# Nanobody variants against the Spirochaeta thermophila protease Prp

The target was the ribosomal processing cysteine protease Prp from Spirochaeta thermophila: MIRVLLEVQEGVLRTLEVEGHATRRGSLSIPCAGVSILARTAARLLEERLGGLLEGEASEEGSLWIRIPFVATDREWLEGVTAFLKKGFEDLAREYPEDIDYREE

The starting nanobody, numbered sequentially along its chain, was: QVQLQESGGGLVQAGGSLRLSCAASGRIDDKYSMGWFRKAPGKEREFVAAIKGDDGKLYYADSVKGRFAFSRDNAKNTVYLQMNSLKPEDTAVYYCVARPSRSSSDSFRLNKAYWGQGTQVTVSS

Predicted complex (target, then binder):
Amino acid sequence: MIRVLLEVQEGVLRTLEVEGHATRRGSLSIPCAGVSILARTAARLLEERLGGLLEGEASEEGSLWIRIPFVATDREWLEGVTAFLKKGFEDLAREYPEDIDYREE
Amino acid sequence: QVQLQESGGGLVQAGGSLRLSCAASGRIDDKYSMGWFRKAPGKEREFVAAIKGDDGKLYYADSVKGRFAFSRDNAKNTVYLQMNSLKPEDTAVYYCVARPSRSSSDSFRLNKAYWGQGTQVTVSS
């Protein structure tokens, strides 16, 4: 089971956590690949925009957490990224309900 | 490698001011974003202010905007946080942080951050 948590405040992503990733028999499953692409792209995009403001860590086992500070600028851009990620993870969890546990808080 | 040393914390009455300093032992330039975070007892560590290294853009938490001012002195390899109109809720340990502004790798990794040891700020009512 892959667990994906998005913490959203006032339409802006605050936390992304992914755990239990990449545990299928030494090969990448389709649900794992989908979560990985969204999470990696989010991390790279946010790092390019926010630089050192982004906190986070990714493990060798494929877990990831990202924390975004609450800033007064770039809000509309962050709202757009947030909406995209919510839709992507919602759609993945709907398609693979036995493999992905998605929660938004 | 970057080592960070904060100073300037202390006890101040509400409405007062303090200036925090963070001296870096290694070169800090436009390749590092520099910032301040704070941790109060029973609360999560929270962002305060930062400068993005590659474009020099300043960021502030809403709770401090208009009261705190971030600055950098590259000749002294030092960043500052001027804290005005201090409130009891500003009481915390303040940490200086340096992060590379961009990873040099295309892999899915976030850059290592360098943290200071922290300086206590206490605002009495």

All structures and effects on binding came from computational prediction, and none was measured.

1. Following K57S in CDR2 and D106S in CDR3, predicted binding to the target was reduced. Both mutations traded a charge for a small hydroxyl group. Neither this variant nor the starting design could be placed reliably on the target, so no contact explained the difference. The starting design remained the current lead.

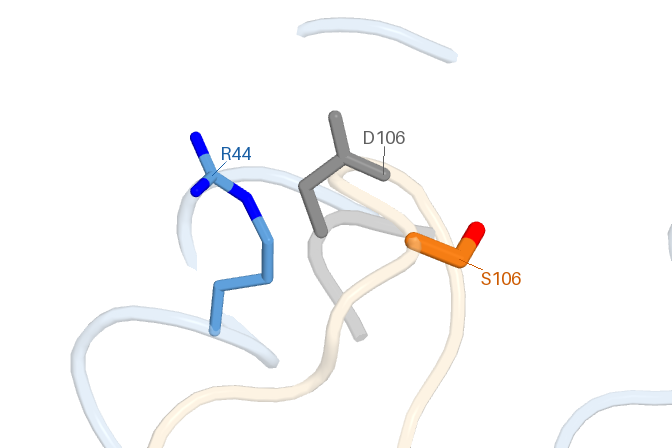
D106S near target R44, with the old side chain gray, the new one orange and target residues blue. In every panel, a dashed line is a polar contact in that particular model; the text goes by what most predictions agree on, which may be fewer bonds.

2. Of the two, the current lead and the R99Q/S103Y/D106P variant, the better predicted binder was the lead. These mutations removed charges from CDR3 and added an aromatic ring and a backbone-constraining proline. The binding mode stayed unresolved, leaving their separate effects unknown.

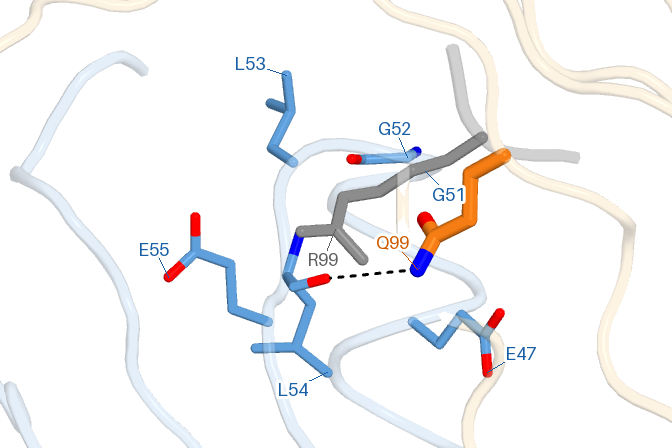
R99Q with target E47 and G51 to E55.

3. With K52E in CDR2 and R102K in CDR3, the computed affinity fell. The first reversed a charge and the second preserved one. Again there was no trustworthy complex from which to read a cause, and both were dropped.

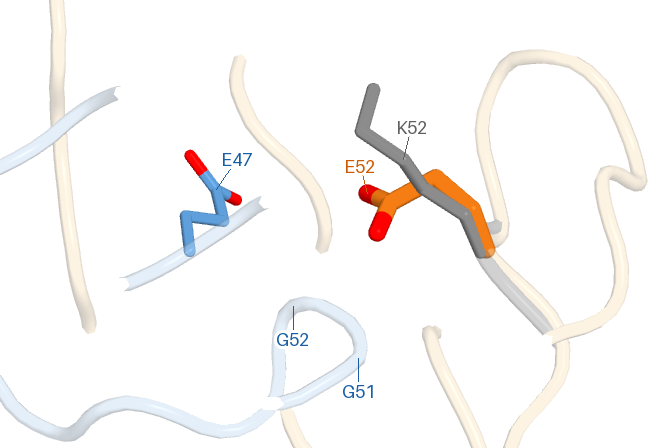
K52E with target E47, G51 and G52, the old binder superimposed on the new pose.

4. Following R99K in CDR3, predicted binding was enhanced. A defined complex emerged, in which K99 formed a salt bridge with target E47, hydrogen-bonded to the backbone of L54 and lay against L53. Arginine carries the same charge, so the gain probably reflected fit: lysine's compact ammonium group may reach both the carboxylate and the backbone where a broad guanidinium cannot. This variant became the current lead.

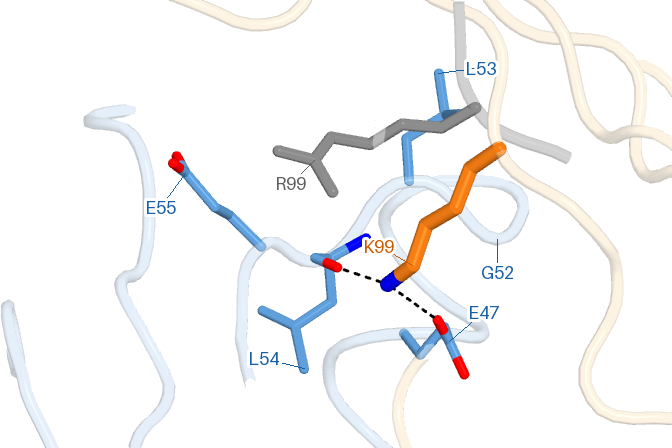
R99K with target E47 and G52 to E55.

5. Between the current lead and the S33G/R102H/R109N variant, the prediction favored the lead by a wide margin. S33 in CDR1 had hydrogen-bonded to the backbone of target G51 and rested against G52 and L53. In CDR3, R102 had no lasting contact and R109 only grazed target A58. The variant lost its defined pose, plausibly because glycine removed the hydroxyl at 33, though the three mutations were not separated.

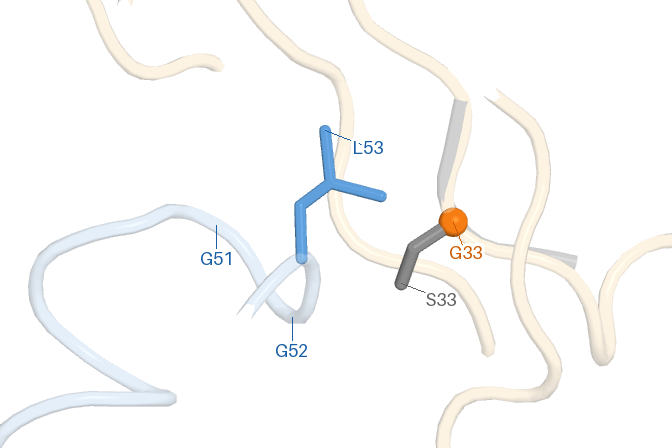
S33G with target G51, G52 and L53, the variant superimposed on the earlier design's pose.

6. With S33T, R109T and L110I, the modelled affinity dropped. Besides S33's hydrogen bond and R109's marginal contact, these disturbed L110 in CDR3, which had lain across target G56 and E57. All three replacements branch at the beta carbon, putting bulk near the main chain, which may be awkward against such closely approached backbone. The variant's placement was too uncertain to check this, and it was discarded.

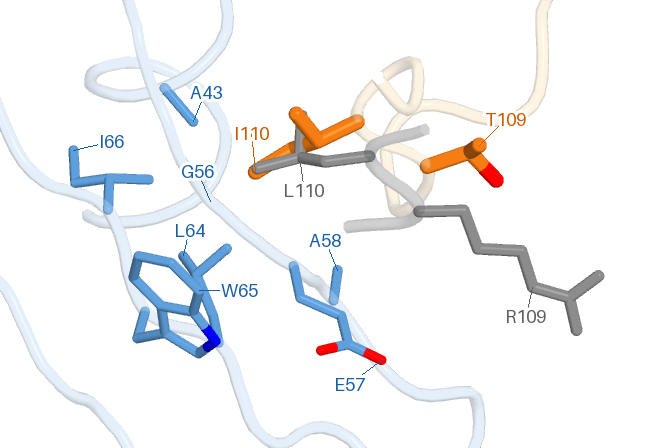
L110I and R109T with target A43, G56 to A58 and L64 to I66.

7. Following K52R, F108I and L110I, binding was predicted to weaken, so the lead stood. Here a pose survived. The binder's F108 had contacted target A39, R40 and L64, whereas I108 kept only R40. I110 retained target G56 and exchanged E57 for L64, while R52 merely brushed target E48 and G51, where lysine had sat against G51. Losing the ring that spanned the target's helix and strand seemed the likeliest cost.

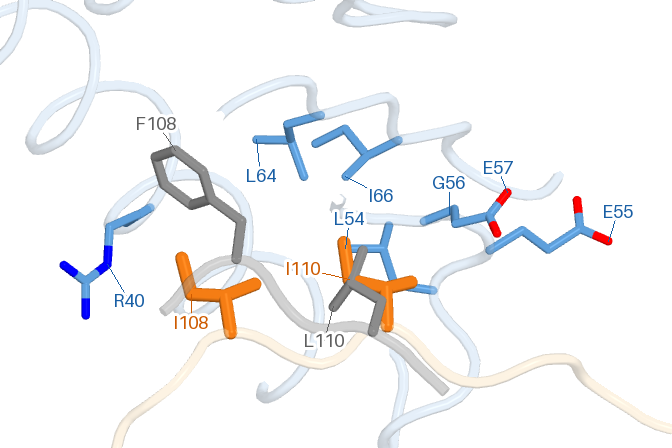
L110I and F108I with target R40, L54 to E57, L64 and I66.

8. Of the current lead and the A50G/F108L variant, the lead was by far the better predicted binder. A50 in CDR2 had touched target G51 and L53. Glycine removed its methyl group, and leucine offered less surface than phenylalanine to target A39, R40 and L64. No reliable complex remained, perhaps because two separate nonpolar contacts were thinned at once.

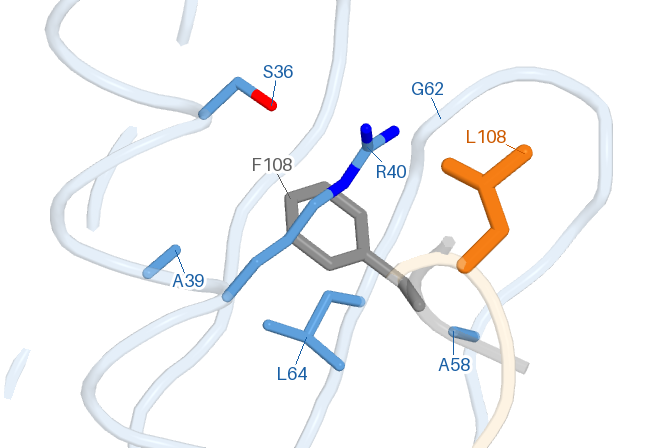
F108L with target A39, R40, A58 and L64.

9. With S33Y and F108E, the expected affinity declined, and the pair was set aside. Tyrosine put a large ring where serine had fitted against the target's G51 to L53 loop. Glutamate might have paired with target R40, but it also brought charge to the nonpolar A39 and L64. Either could have accounted for the unresolved pose.

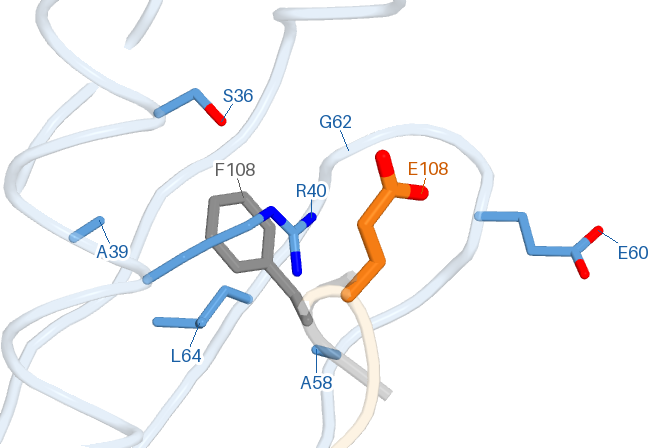
F108E with target A39, R40, E60 and L64.

10. Following S33T alone, computed binding was reduced, and serine was kept. T33 touched target G51 and G52 but lost the hydrogen bond to G51 and the contact with L53. The whole nanobody shifted: framework F47 left target L50 for L53, P69 and V71, framework E44 lost its salt bridge with target R14, and framework R45 lost its main-chain hydrogen bond with target F70. One extra methyl group was apparently enough to unseat the binder from this tight loop.

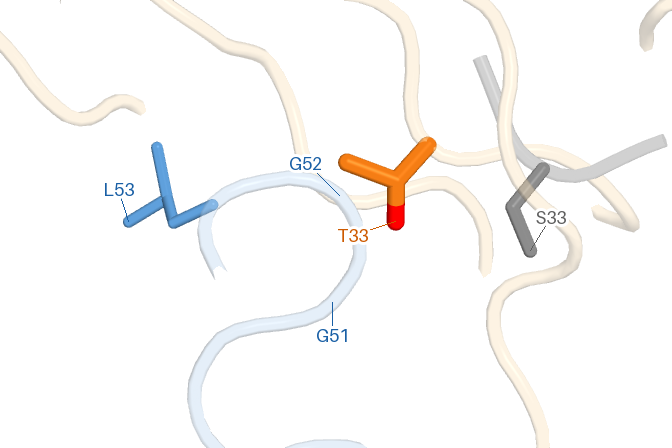
S33T with target G51, G52 and L53.

11. Set against the S33Y/Y59I/K99L variant, the current lead was predicted to bind much better. Leucine at 99 could supply neither the salt bridge with target E47 nor the hydrogen bond to L54. Position 33 again received a bulky ring, and Y59 in CDR2 lost the ring that had leaned on target G51. With all these changed together, the pose became indeterminate.

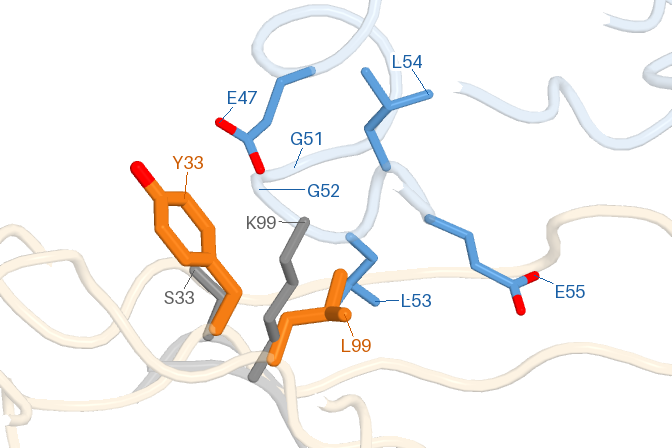
K99L and S33Y with target E47 and G51 to E55, the variant overlaid on the earlier design's pose.

12. With K99R, R102K and D106N, the predicted affinity fell, and the lead was unchanged. R102 had made no persistent contact and D106 only skimmed target R40, whereas K99 had engaged target E47, L53 and L54. Restoring arginine returned the complex to uncertainty, consistent with variant 4 and with a site that needs lysine's shape as well as its charge.

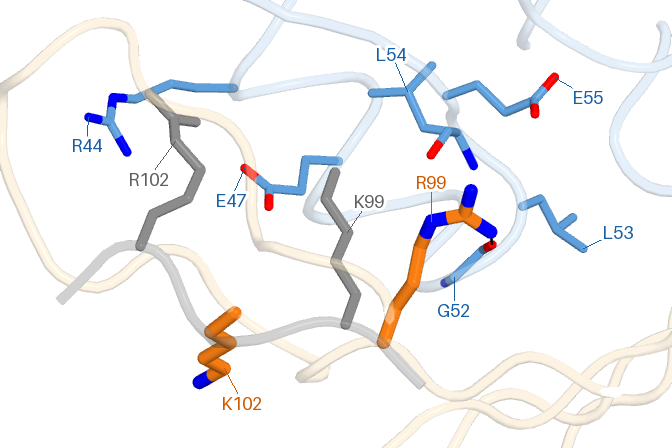
K99R and R102K with target R44, E47 and G52 to E55.

13. Following G35V, A50V and N111T, modelled binding was sharply reduced. G35 in CDR1 had just reached target L53, A50 had sat against G51 and L53, and N111 in CDR3 had brushed G56. Branched side chains at these close approaches probably caused crowding, although no dependable pose remained to show where. None was retained.

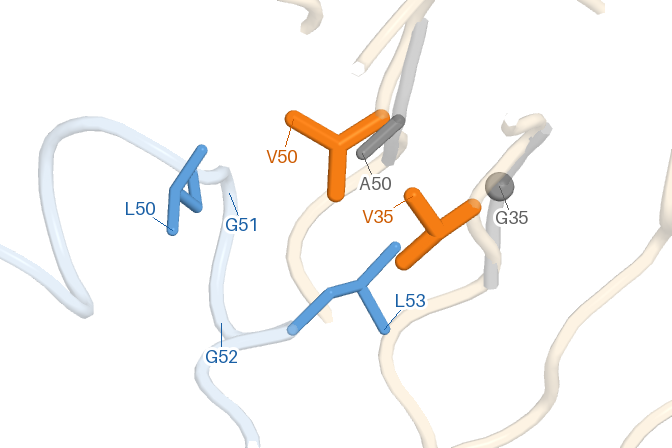
A50V and G35V with target L50 to L53, the variant overlaid on the earlier design's pose.

14. Of the two, the current lead and the S33N/A113L variant, the better predicted binder was the variant. N33 hydrogen-bonded to the backbone of target G52 and rested on that residue, where serine had bonded to G51. In CDR3, A113 had made no stable contact, but L113 reached target L53 and E55. The amide appeared to suit the exposed backbone of the glycine loop, while leucine added nonpolar burial beside it. Their shares of the gain were unknown, and both passed into the new lead.

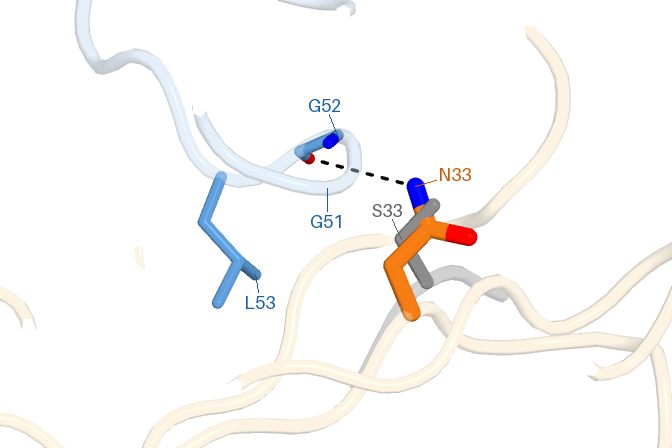
S33N with target G51, G52 and L53.

15. With L110I alone, the computed affinity stayed about where it was. Isoleucine kept the contact with target G56 and gave up that with E57. The position evidently tolerated either isomer, suggesting that the losses in variants 6 and 7 came mainly from their other mutations. The lead kept leucine.

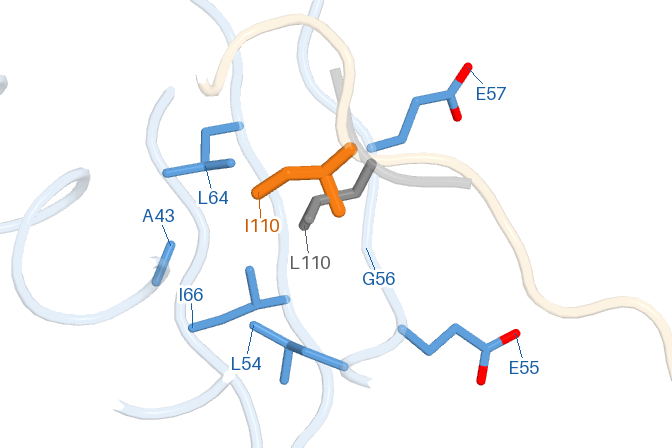
L110I with target A43, L54 to E57, L64 and I66.

16. Following N33Y, A50L and K52L, predicted binding was greatly reduced, and the lead stood. All three positions faced the target's glycine loop, with N33 bonded to G52, A50 against G51 and L53, and K52 against G51. Exposed backbone offers little pocket for large hydrophobic groups, which may explain why the variant found no convincing placement.

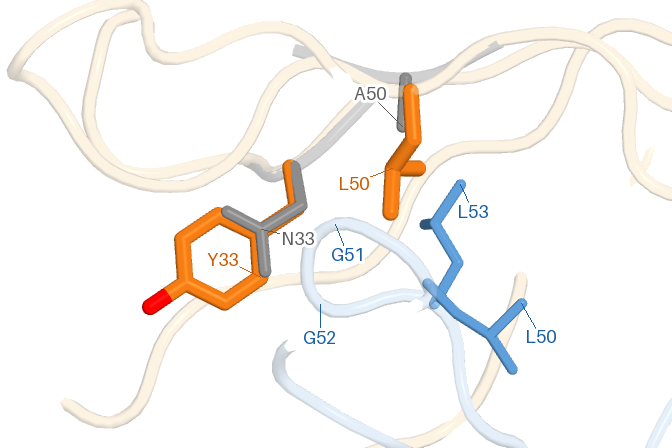
N33Y and A50L with target L50 to L53, the variant superimposed on the earlier design's pose.

17. Between the current lead and the K52R variant, neither was clearly the better predicted binder. Arginine lay against target G51 much as lysine had. Elsewhere, the binder's K112 gained a salt bridge with target E57, while its A50 lost contact with target G51. Either long basic side chain seemed adequate, and the mutation was not adopted at this step.

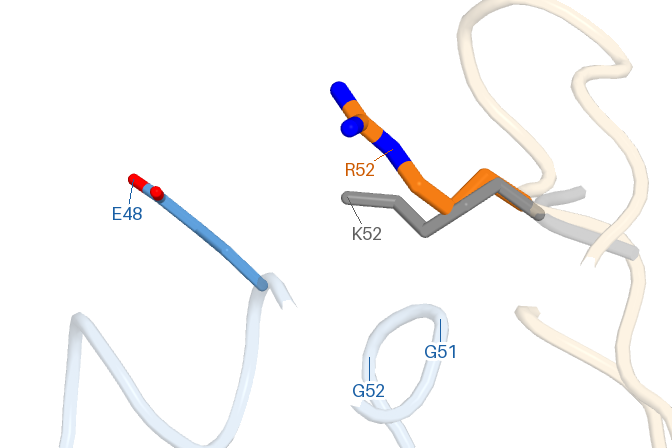
K52R with target E48, G51 and G52.

18. With G35Y and S107A, the expected affinity fell steeply, and both were dropped. S107 in CDR3 had no consistent contact, while G35 lay at the edge of target L53. The loss of a defined pose therefore pointed toward tyrosine. As with valine in variant 13, the likely reading was that position 35 had little room for a side chain.

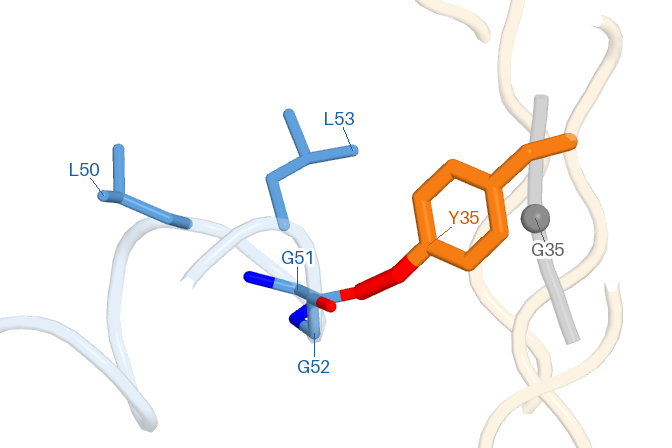
G35Y with target L50 to L53.

19. Following A50P, K52R and N111G, predicted binding was enhanced, and the variant became the lead. P50 lightly touched target R49 to G51 and L53, where alanine had sat firmly against G51 and L53. R52 left target G51 and used its backbone to hydrogen-bond with R49. G111 formed a main-chain hydrogen bond with target G56, where asparagine had only skirted L54 to G56. The binder's F47 gained target L53 and a main-chain bond with F70, replacing the one from R45, and its I51 met target R49. Binder F37 lost target L53, and Y59 lost G51. Since K52R alone had been neutral, proline and glycine may have let the backbones pair more closely, but neither was tested separately.

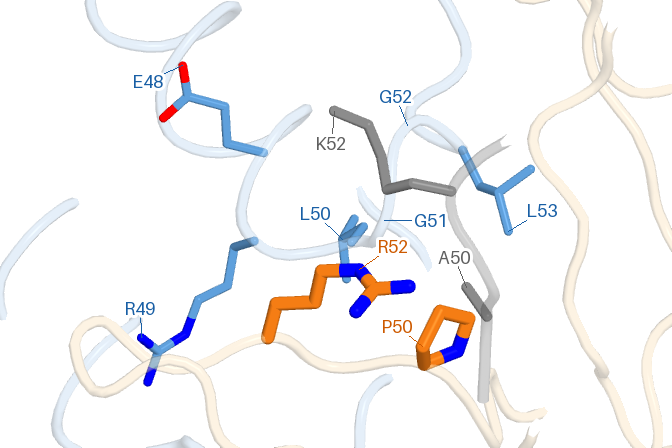
A50P and K52R with target E48 to L53.

The best design overall was variant 19, carrying S33N, A50P, K52R, R99K, N111G and A113L. It was predicted to bind far better than the starting nanobody, with a confidently modelled interface: QVQLQESGGGLVQAGGSLRLSCAASGRIDDKYNMGWFRKAPGKEREFVAPIRGDDGKLYYADSVKGRFAFSRDNAKNTVYLQMNSLKPEDTAVYYCVAKPSRSSSDSFRLGKLYWGQGTQVTVSS

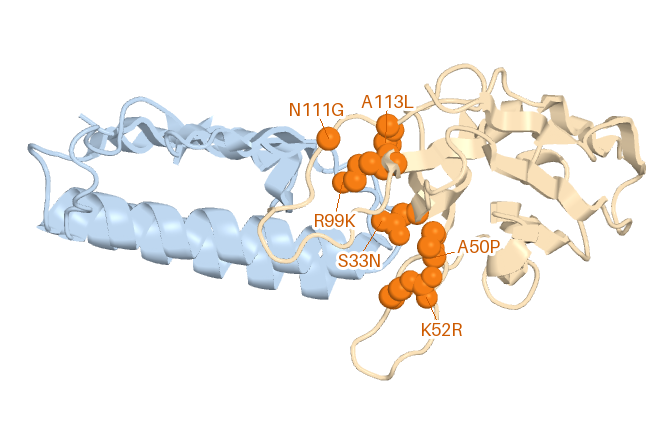
The final complex, with the target pale blue, the binder pale orange and side chains that differ from the start as orange spheres.

Taken together, the predictions favored a binder that follows the target's exposed backbone from R49 to G56. The best-supported choice was lysine at binder position 99, bridging target E47 and the L54 backbone. Around it, the preferred arrangement had a small, polar side chain without beta branching at 33, glycine at 35, a compact alanine or proline at 50, a long basic residue at 52, and glycine at 111 for main-chain pairing with target G56.

The favored nonpolar contacts were F108 across target R40, A43, A58 and L64, leucine or isoleucine at 110 over target G56, and V97 and L113 against target L53. The framework contributed too, with F47 on target L50, L53, P69 and V71, and E44 paired with target R14, though these residues were never varied. The predictions argued against arginine at 99, threonine at 33 and, on evidence from combined mutations, replacing the ring at 108 or placing bulky side chains at 33, 35 or 50 against the target's glycine loop.